Interviewer: The binder covers a helical patch and an adjoining loop on corrinoid adenosyltransferase.

The target sequence is: MKIYTKKGDHGQTSLLNERVSKTDLRIEINGQIDELLVELAMFIEAIKEKGEDNIYLQLKAIYRDLFKLMSIIADKQKVLNLSINDTDITKLEQTIDSLSAHLPPLNSFIYYMGTKEAMVCQKIRAKVRGVERLMVHLFETDELDERILMYLNRLSDYFYTLGRYLNVLSGYEEEKLIL

The starting 64-residue minibinder is: GRERLREFLRRLLDEFEEPLVKEFKKRYEELAEKGDPVEVYRFIKLANKFYRAIKKLKRWIDEQ

In silico complex, binder last:
Amino acid sequence: MKIYTKKGDHGQTSLLNERVSKTDLRIEINGQIDELLVELAMFIEAIKEKGEDNIYLQLKAIYRDLFKLMSIIADKQKVLNLSINDTDITKLEQTIDSLSAHLPPLNSFIYYMGTKEAMVCQKIRAKVRGVERLMVHLFETDELDERILMYLNRLSDYFYTLGRYLNVLSGYEEEKLIL
Amino acid sequence: GRERLREFLRRLLDEFEEPLVKEFKKRYEELAEKGDPVEVYRFIKLANKFYRAIKKLKRWIDEQ
């Protein structure tokens, strides 16, 4: 008899998650955003040390946007009237386009290996996508501005693009992932 | 009697709500500028609890 097997784990995990979900999805989302901010802060310092001033300024603006997002999620009663605006998304899109102008076209998957900073970009991108998935669940039960999801989607695109850009700057050749 | 008290209490809450929300926004901006997520989070929780209490009291008054 296997007492510690799949059924037990799923059942016990489900009960714990149910209690957390009723109260704590916003707490879980903000915990993940806080972790993302810590990782982003470390990355910002690395970019500053490399002298990439335009990227440094871009990343600080994203940090402020994510901090605002954390505040929006915490403000369940909407007392503060905080929002992600169209201009926040448009600025991010313009930045993506500017970086993309320096990149060769890409029609396939690539390996995530690259320079240290480029790989950190892909790590941050993955964390953003994790936050986005949790946010989608929050939208199922709460009325929130859909621009939040638009921003997060664009932000993962930004970090993908930035990682590629940092590889190009360093002369690192992207390696295509052939399946 | 009871109707006049109800109207007075409701007017009092309505008159305090808008300035209170403005003060909450001002304090949020000050704390956010310092960049301490723990303090900002604590403030937002406090502001939300207070605002919820106001809404519950208004609802109770309206139901009397």

How do they meet?

Designer: Every structure and binding outcome here is computed rather than measured. Binder helix 1 lies against the target's Ser71 and loop residues Val79, Leu80 and Leu82. Helix 2 runs from target Phe67 past Asp75 to that same loop. Each trial starts from the best design so far, the parent sequence.

Interviewer: Do Val40Thr and Asn48Val together leave binding unchanged?

Designer: No, predicted binding drops sharply. Binder Val40 rests on target Phe67, while binder Asn48 hydrogen-bonds to target Asp75 and the backbone of Lys76 and Gln77. Valine's side chain cannot make those bonds, but the variant has no reliable placement, and either mutation could be responsible.

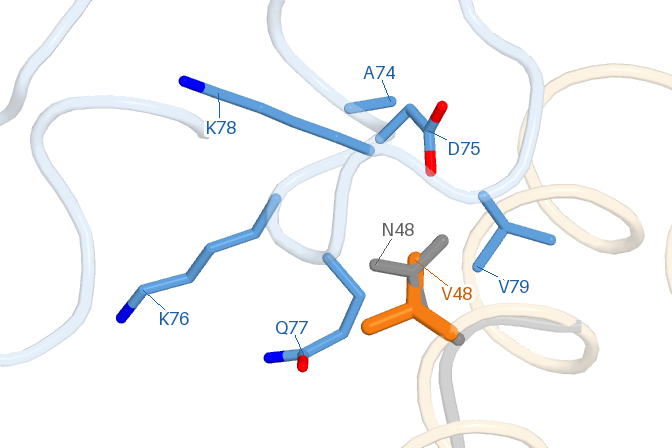
Asn48Val overlaid on the parent's pose, with the old side chain gray, the new orange, and target residues Ala74 to Val79 blue. Dashes in these pictures mark polar contacts in a single prediction; the text counts only contacts that most of the models share.

Interviewer: True or false: Val40Ala binds about as well as the parent sequence?

Designer: False; it is predicted to bind worse. Alanine only grazes target Phe67, and binder Arg52 loses contact with target Gln77. The smaller side chain probably leaves the aromatic ring less covered in this design.

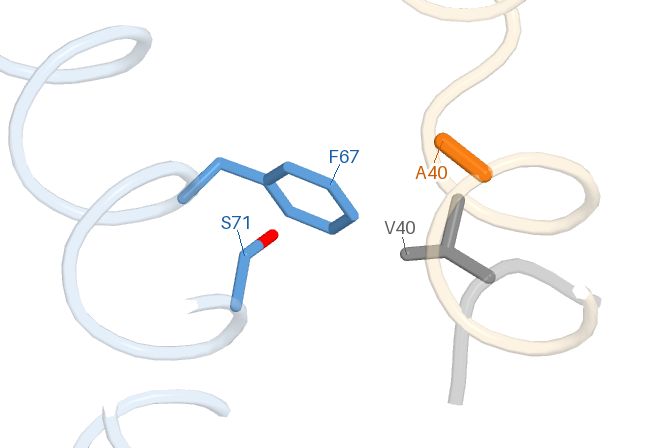
Val40Ala beside target Phe67 and Ser71.

Interviewer: Does Tyr28Glu with Asn48Gln improve binding?

Designer: No, predicted binding declines steeply, with no trustworthy pose. Binder Tyr28 normally hydrogen-bonds to target Ser71 and lies against Leu80 and Leu82. Glutamate may suit those leucines poorly, and glutamine may overshoot asparagine's partners.

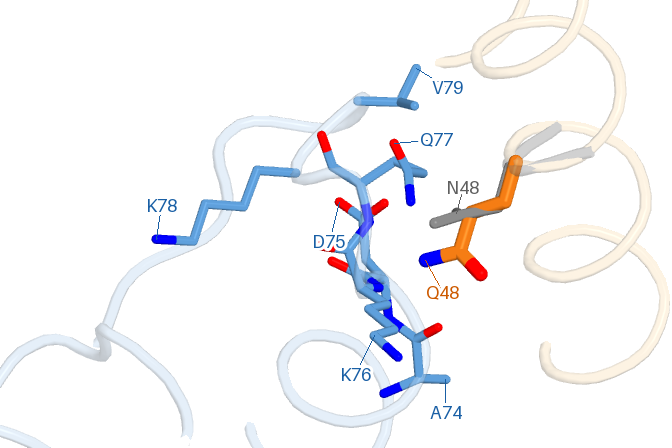
Asn48Gln overlaid on the parent's pose, near target Asp75, Lys76 and Gln77.

Interviewer: Does Ile44Met make it bind better?

Designer: No, it binds worse in the model. Isoleucine on helix 2 touches target Ser71, Ala74, Asp75 and Leu80; methionine loses Ser71. The branched shape seems to fit better.

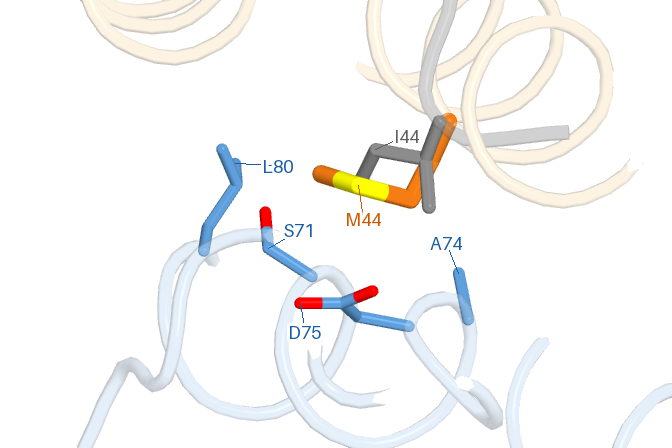
Ile44Met among target Ser71, Ala74, Asp75 and Leu80.

Interviewer: Where does Arg4Glu with Lys55Val stand?

Designer: Behind the parent sequence in predicted binding. Valine loses lysine's hydrogen bond to target Gln77, though binder Lys25 gains one to the backbone of target Asn81. Binder position 4 has no stable contact either way, but neither mutation can be singled out.

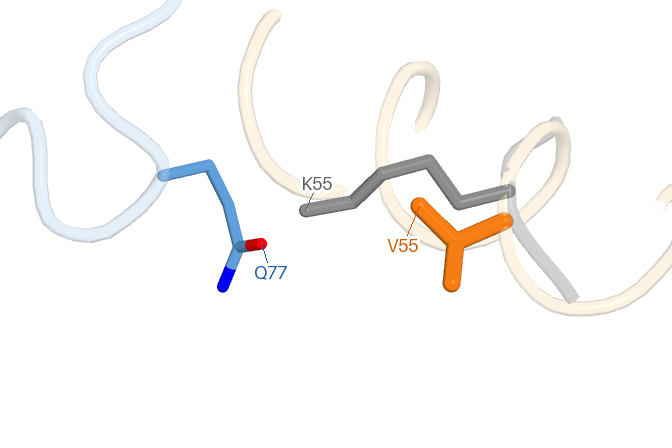
Lys55Val beside target Gln77.

Interviewer: How does Arg52Glu affect the favorability of binding?

Designer: It is predicted to be about the same. Arginine leans on target Gln77 and glutamate hardly reaches it, suggesting that this helix 2 contact contributes little. The starting design remains the parent sequence.

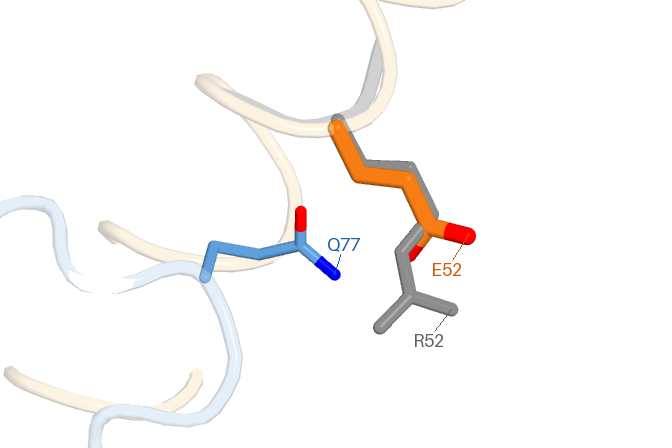
Arg52Glu beside target Gln77.

Interviewer: Do Val21Leu, Lys25Arg, Gly35Leu and Pro37Val leave binding unchanged?

Designer: No, predicted binding goes up, and all four carry forward. On helix 1, Leu21 still meets target Val79, while Arg25 keeps target Leu80, adds Asn81 and hydrogen-bonds to Val79's backbone. In the binder's loop, Leu35 reaches target Tyr63, Arg64 and Phe67, where glycine has no lasting contact. Binder Val37 adds target Met70 to Phe67. Broader hydrophobic coverage plausibly helps, though the credit belongs to the group.

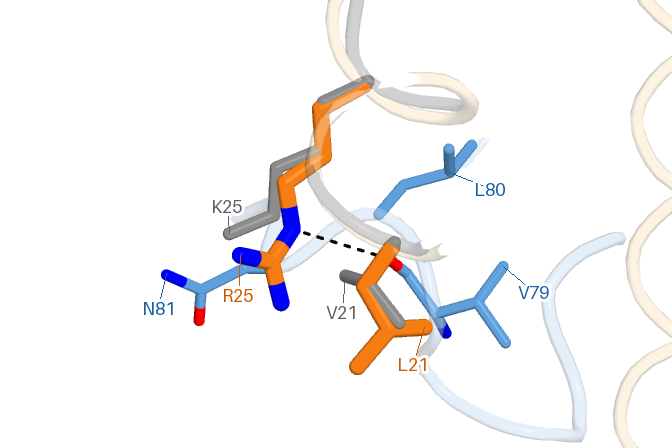
Lys25Arg and Val21Leu near target Val79, Leu80 and Asn81.

Interviewer: True or false: a variant with Phe24Trp, Arg25Asn, Ala32Ser and Tyr51His roughly matches the parent sequence?

Designer: True, by prediction, and it is not kept. Binder Trp24 only brushes target Val79, against which phenylalanine sits snugly, while His51 retains tyrosine's contact there. Binder Asn25 bonds to the backbone of target Asn81 as well as Val79, and binder Ser32, like alanine, skims target Phe67. Gains and losses may cancel.

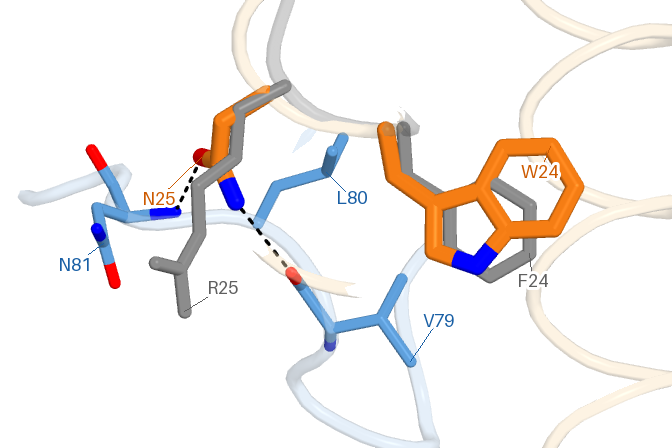
Arg25Asn and Phe24Trp near target Val79, Leu80 and Asn81.

Interviewer: Does Leu21Val with Glu33Ser improve on the parent sequence?

Designer: No, modelled binding declines. Valine still touches target Val79, while serine loses glutamate's faint contact with target Arg64. Binder Arg25 shifts its backbone bonding from target Val79 to Leu80 and Asn81, and its packing from Leu80 to Leu82. That rearrangement may be the cost.

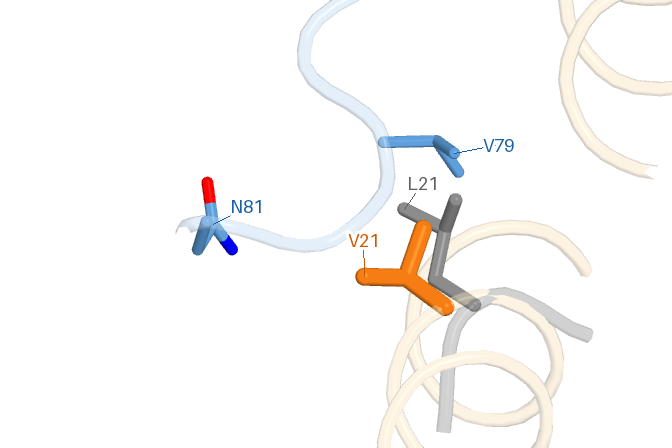
Leu21Val near target Val79 and Asn81.

Interviewer: Do Ile44Tyr and Arg52Leu make it bind better?

Designer: No, it is predicted to bind far worse, without a dependable pose. Tyrosine probably overcrowds isoleucine's space between target Ala74 and Leu80. Binder position 52, beside target Gln77, tolerates glutamate, although that does not clear leucine.

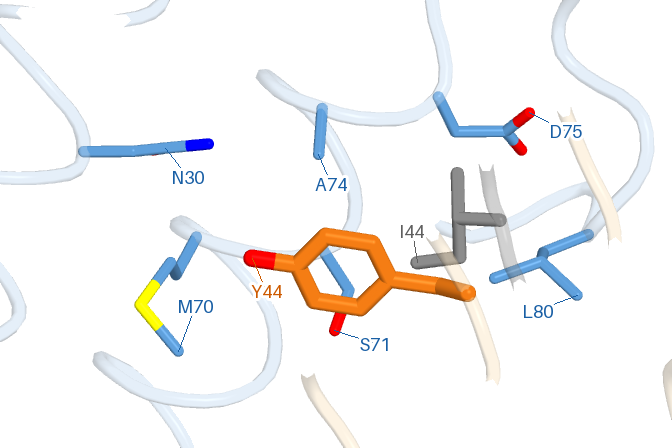
Ile44Tyr among target Ser71, Ala74, Asp75 and Leu80.

Interviewer: Where does Pro19Glu stand against the parent sequence?

Designer: Ahead in predicted binding, so it is kept. Neither residue has a stable target contact, so contacts do not explain this. Removing a proline may steady helix 1.

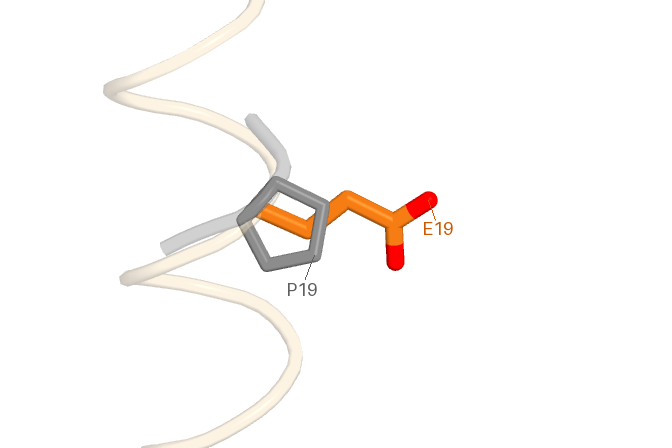
Pro19Glu, with no target residue close enough to draw.

Interviewer: How do Glu18Lys and Val40Ala affect the favorability of binding?

Designer: It rises in the model, and both carry forward. Binder position 18 makes no lasting contact before or after. Alanine now sits against target Phe67 as valine does, and binder Tyr28 and Ala32 join it. Since Val40Ala alone sets back the starting design, its effect may depend on the changed surroundings, or Lys18 may supply the gain.

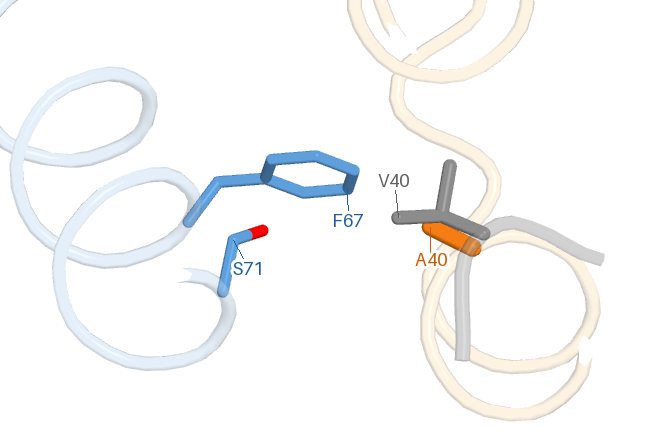
Val40Ala beside target Phe67 and Ser71.

Interviewer: Do Phe24Ile, Glu33Gly, Ile44Val and Asn48His leave binding unchanged?

Designer: No, predicted binding falls heavily, and no convincing pose emerges. The mutations could thin the packing on target Val79 and Leu80, disrupt the hydrogen bonds around Asp75 and, through glycine, loosen helix 1. Their effects cannot be separated.

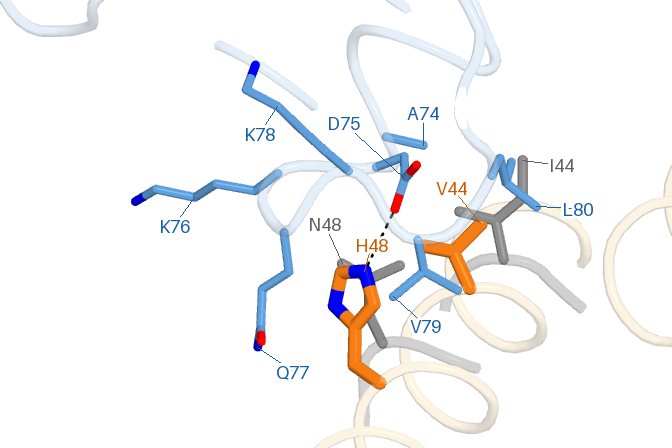
Asn48His and Ile44Val overlaid on the parent's pose, near target Ala74 to Leu80.

Interviewer: True or false: Arg11Lys and the parent sequence bind about equally?

Designer: True, as computed. This helix 1 swap preserves the charge, and neither residue steadily touches the target. Arginine stays.

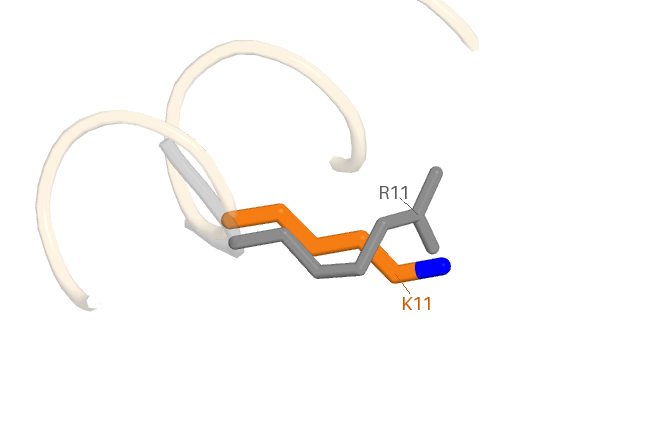
Arg11Lys, with no target residue close enough to draw.

Interviewer: Does Glu29Asn with Lys55Val improve binding?

Designer: No, predicted binding is on a par, and neither is kept. Binder position 29 has no stable contact either way, and valine again loses the bond to target Gln77. That bond appears dispensable here, so the earlier decline with Lys55Val may reflect Arg4Glu or the different parent sequence.

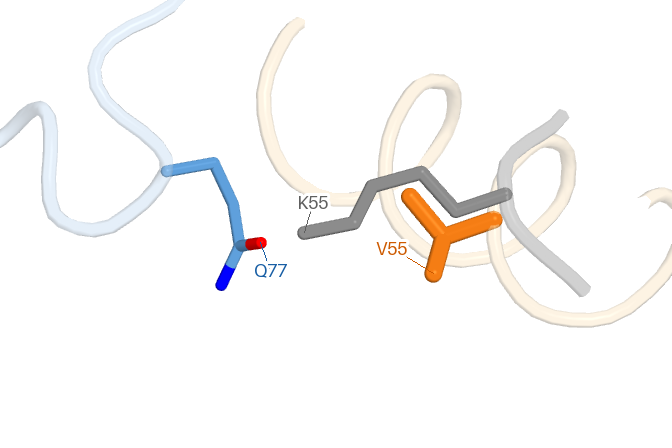
Lys55Val beside target Gln77.

Interviewer: Which design is best overall?

Designer: The one carrying Glu18Lys, Pro19Glu, Val21Leu, Lys25Arg, Gly35Leu, Pro37Val and Val40Ala. It is predicted to bind far better than the start, with a confidently modelled interface.

Its sequence is: GRERLREFLRRLLDEFEKELLKEFRKRYEELAEKLDVVEAYRFIKLANKFYRAIKKLKRWIDEQ

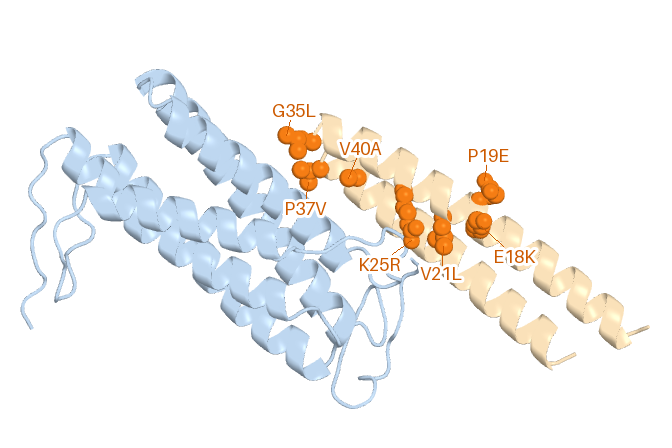
The final complex, with the target pale blue, the binder pale orange and side chains differing from the start as orange spheres.

Interviewer: What does this target want from a binder?

Designer: The predictions favor hydrophobic cover around target Phe67, supplied by binder Tyr28, Ala32, Leu35, Val37 and Ala40, with Tyr28 also bonding to target Ser71. At target Val79, they favor nonpolar or aromatic side chains at binder positions 21, 24 and 51, plus a hydrogen-bond donor at 25. In the center, they favor binder Ile44 for packing and Asn48 for bonding to target Asp75 and the neighboring backbone. Binder positions 52 and 55 look more forgiving.

They argue against proline at binder position 19 and methionine at 44. Replacing Tyr28 or Asn48, or putting tyrosine or valine at 44, also looks risky, although those large predicted losses all come from combined mutations.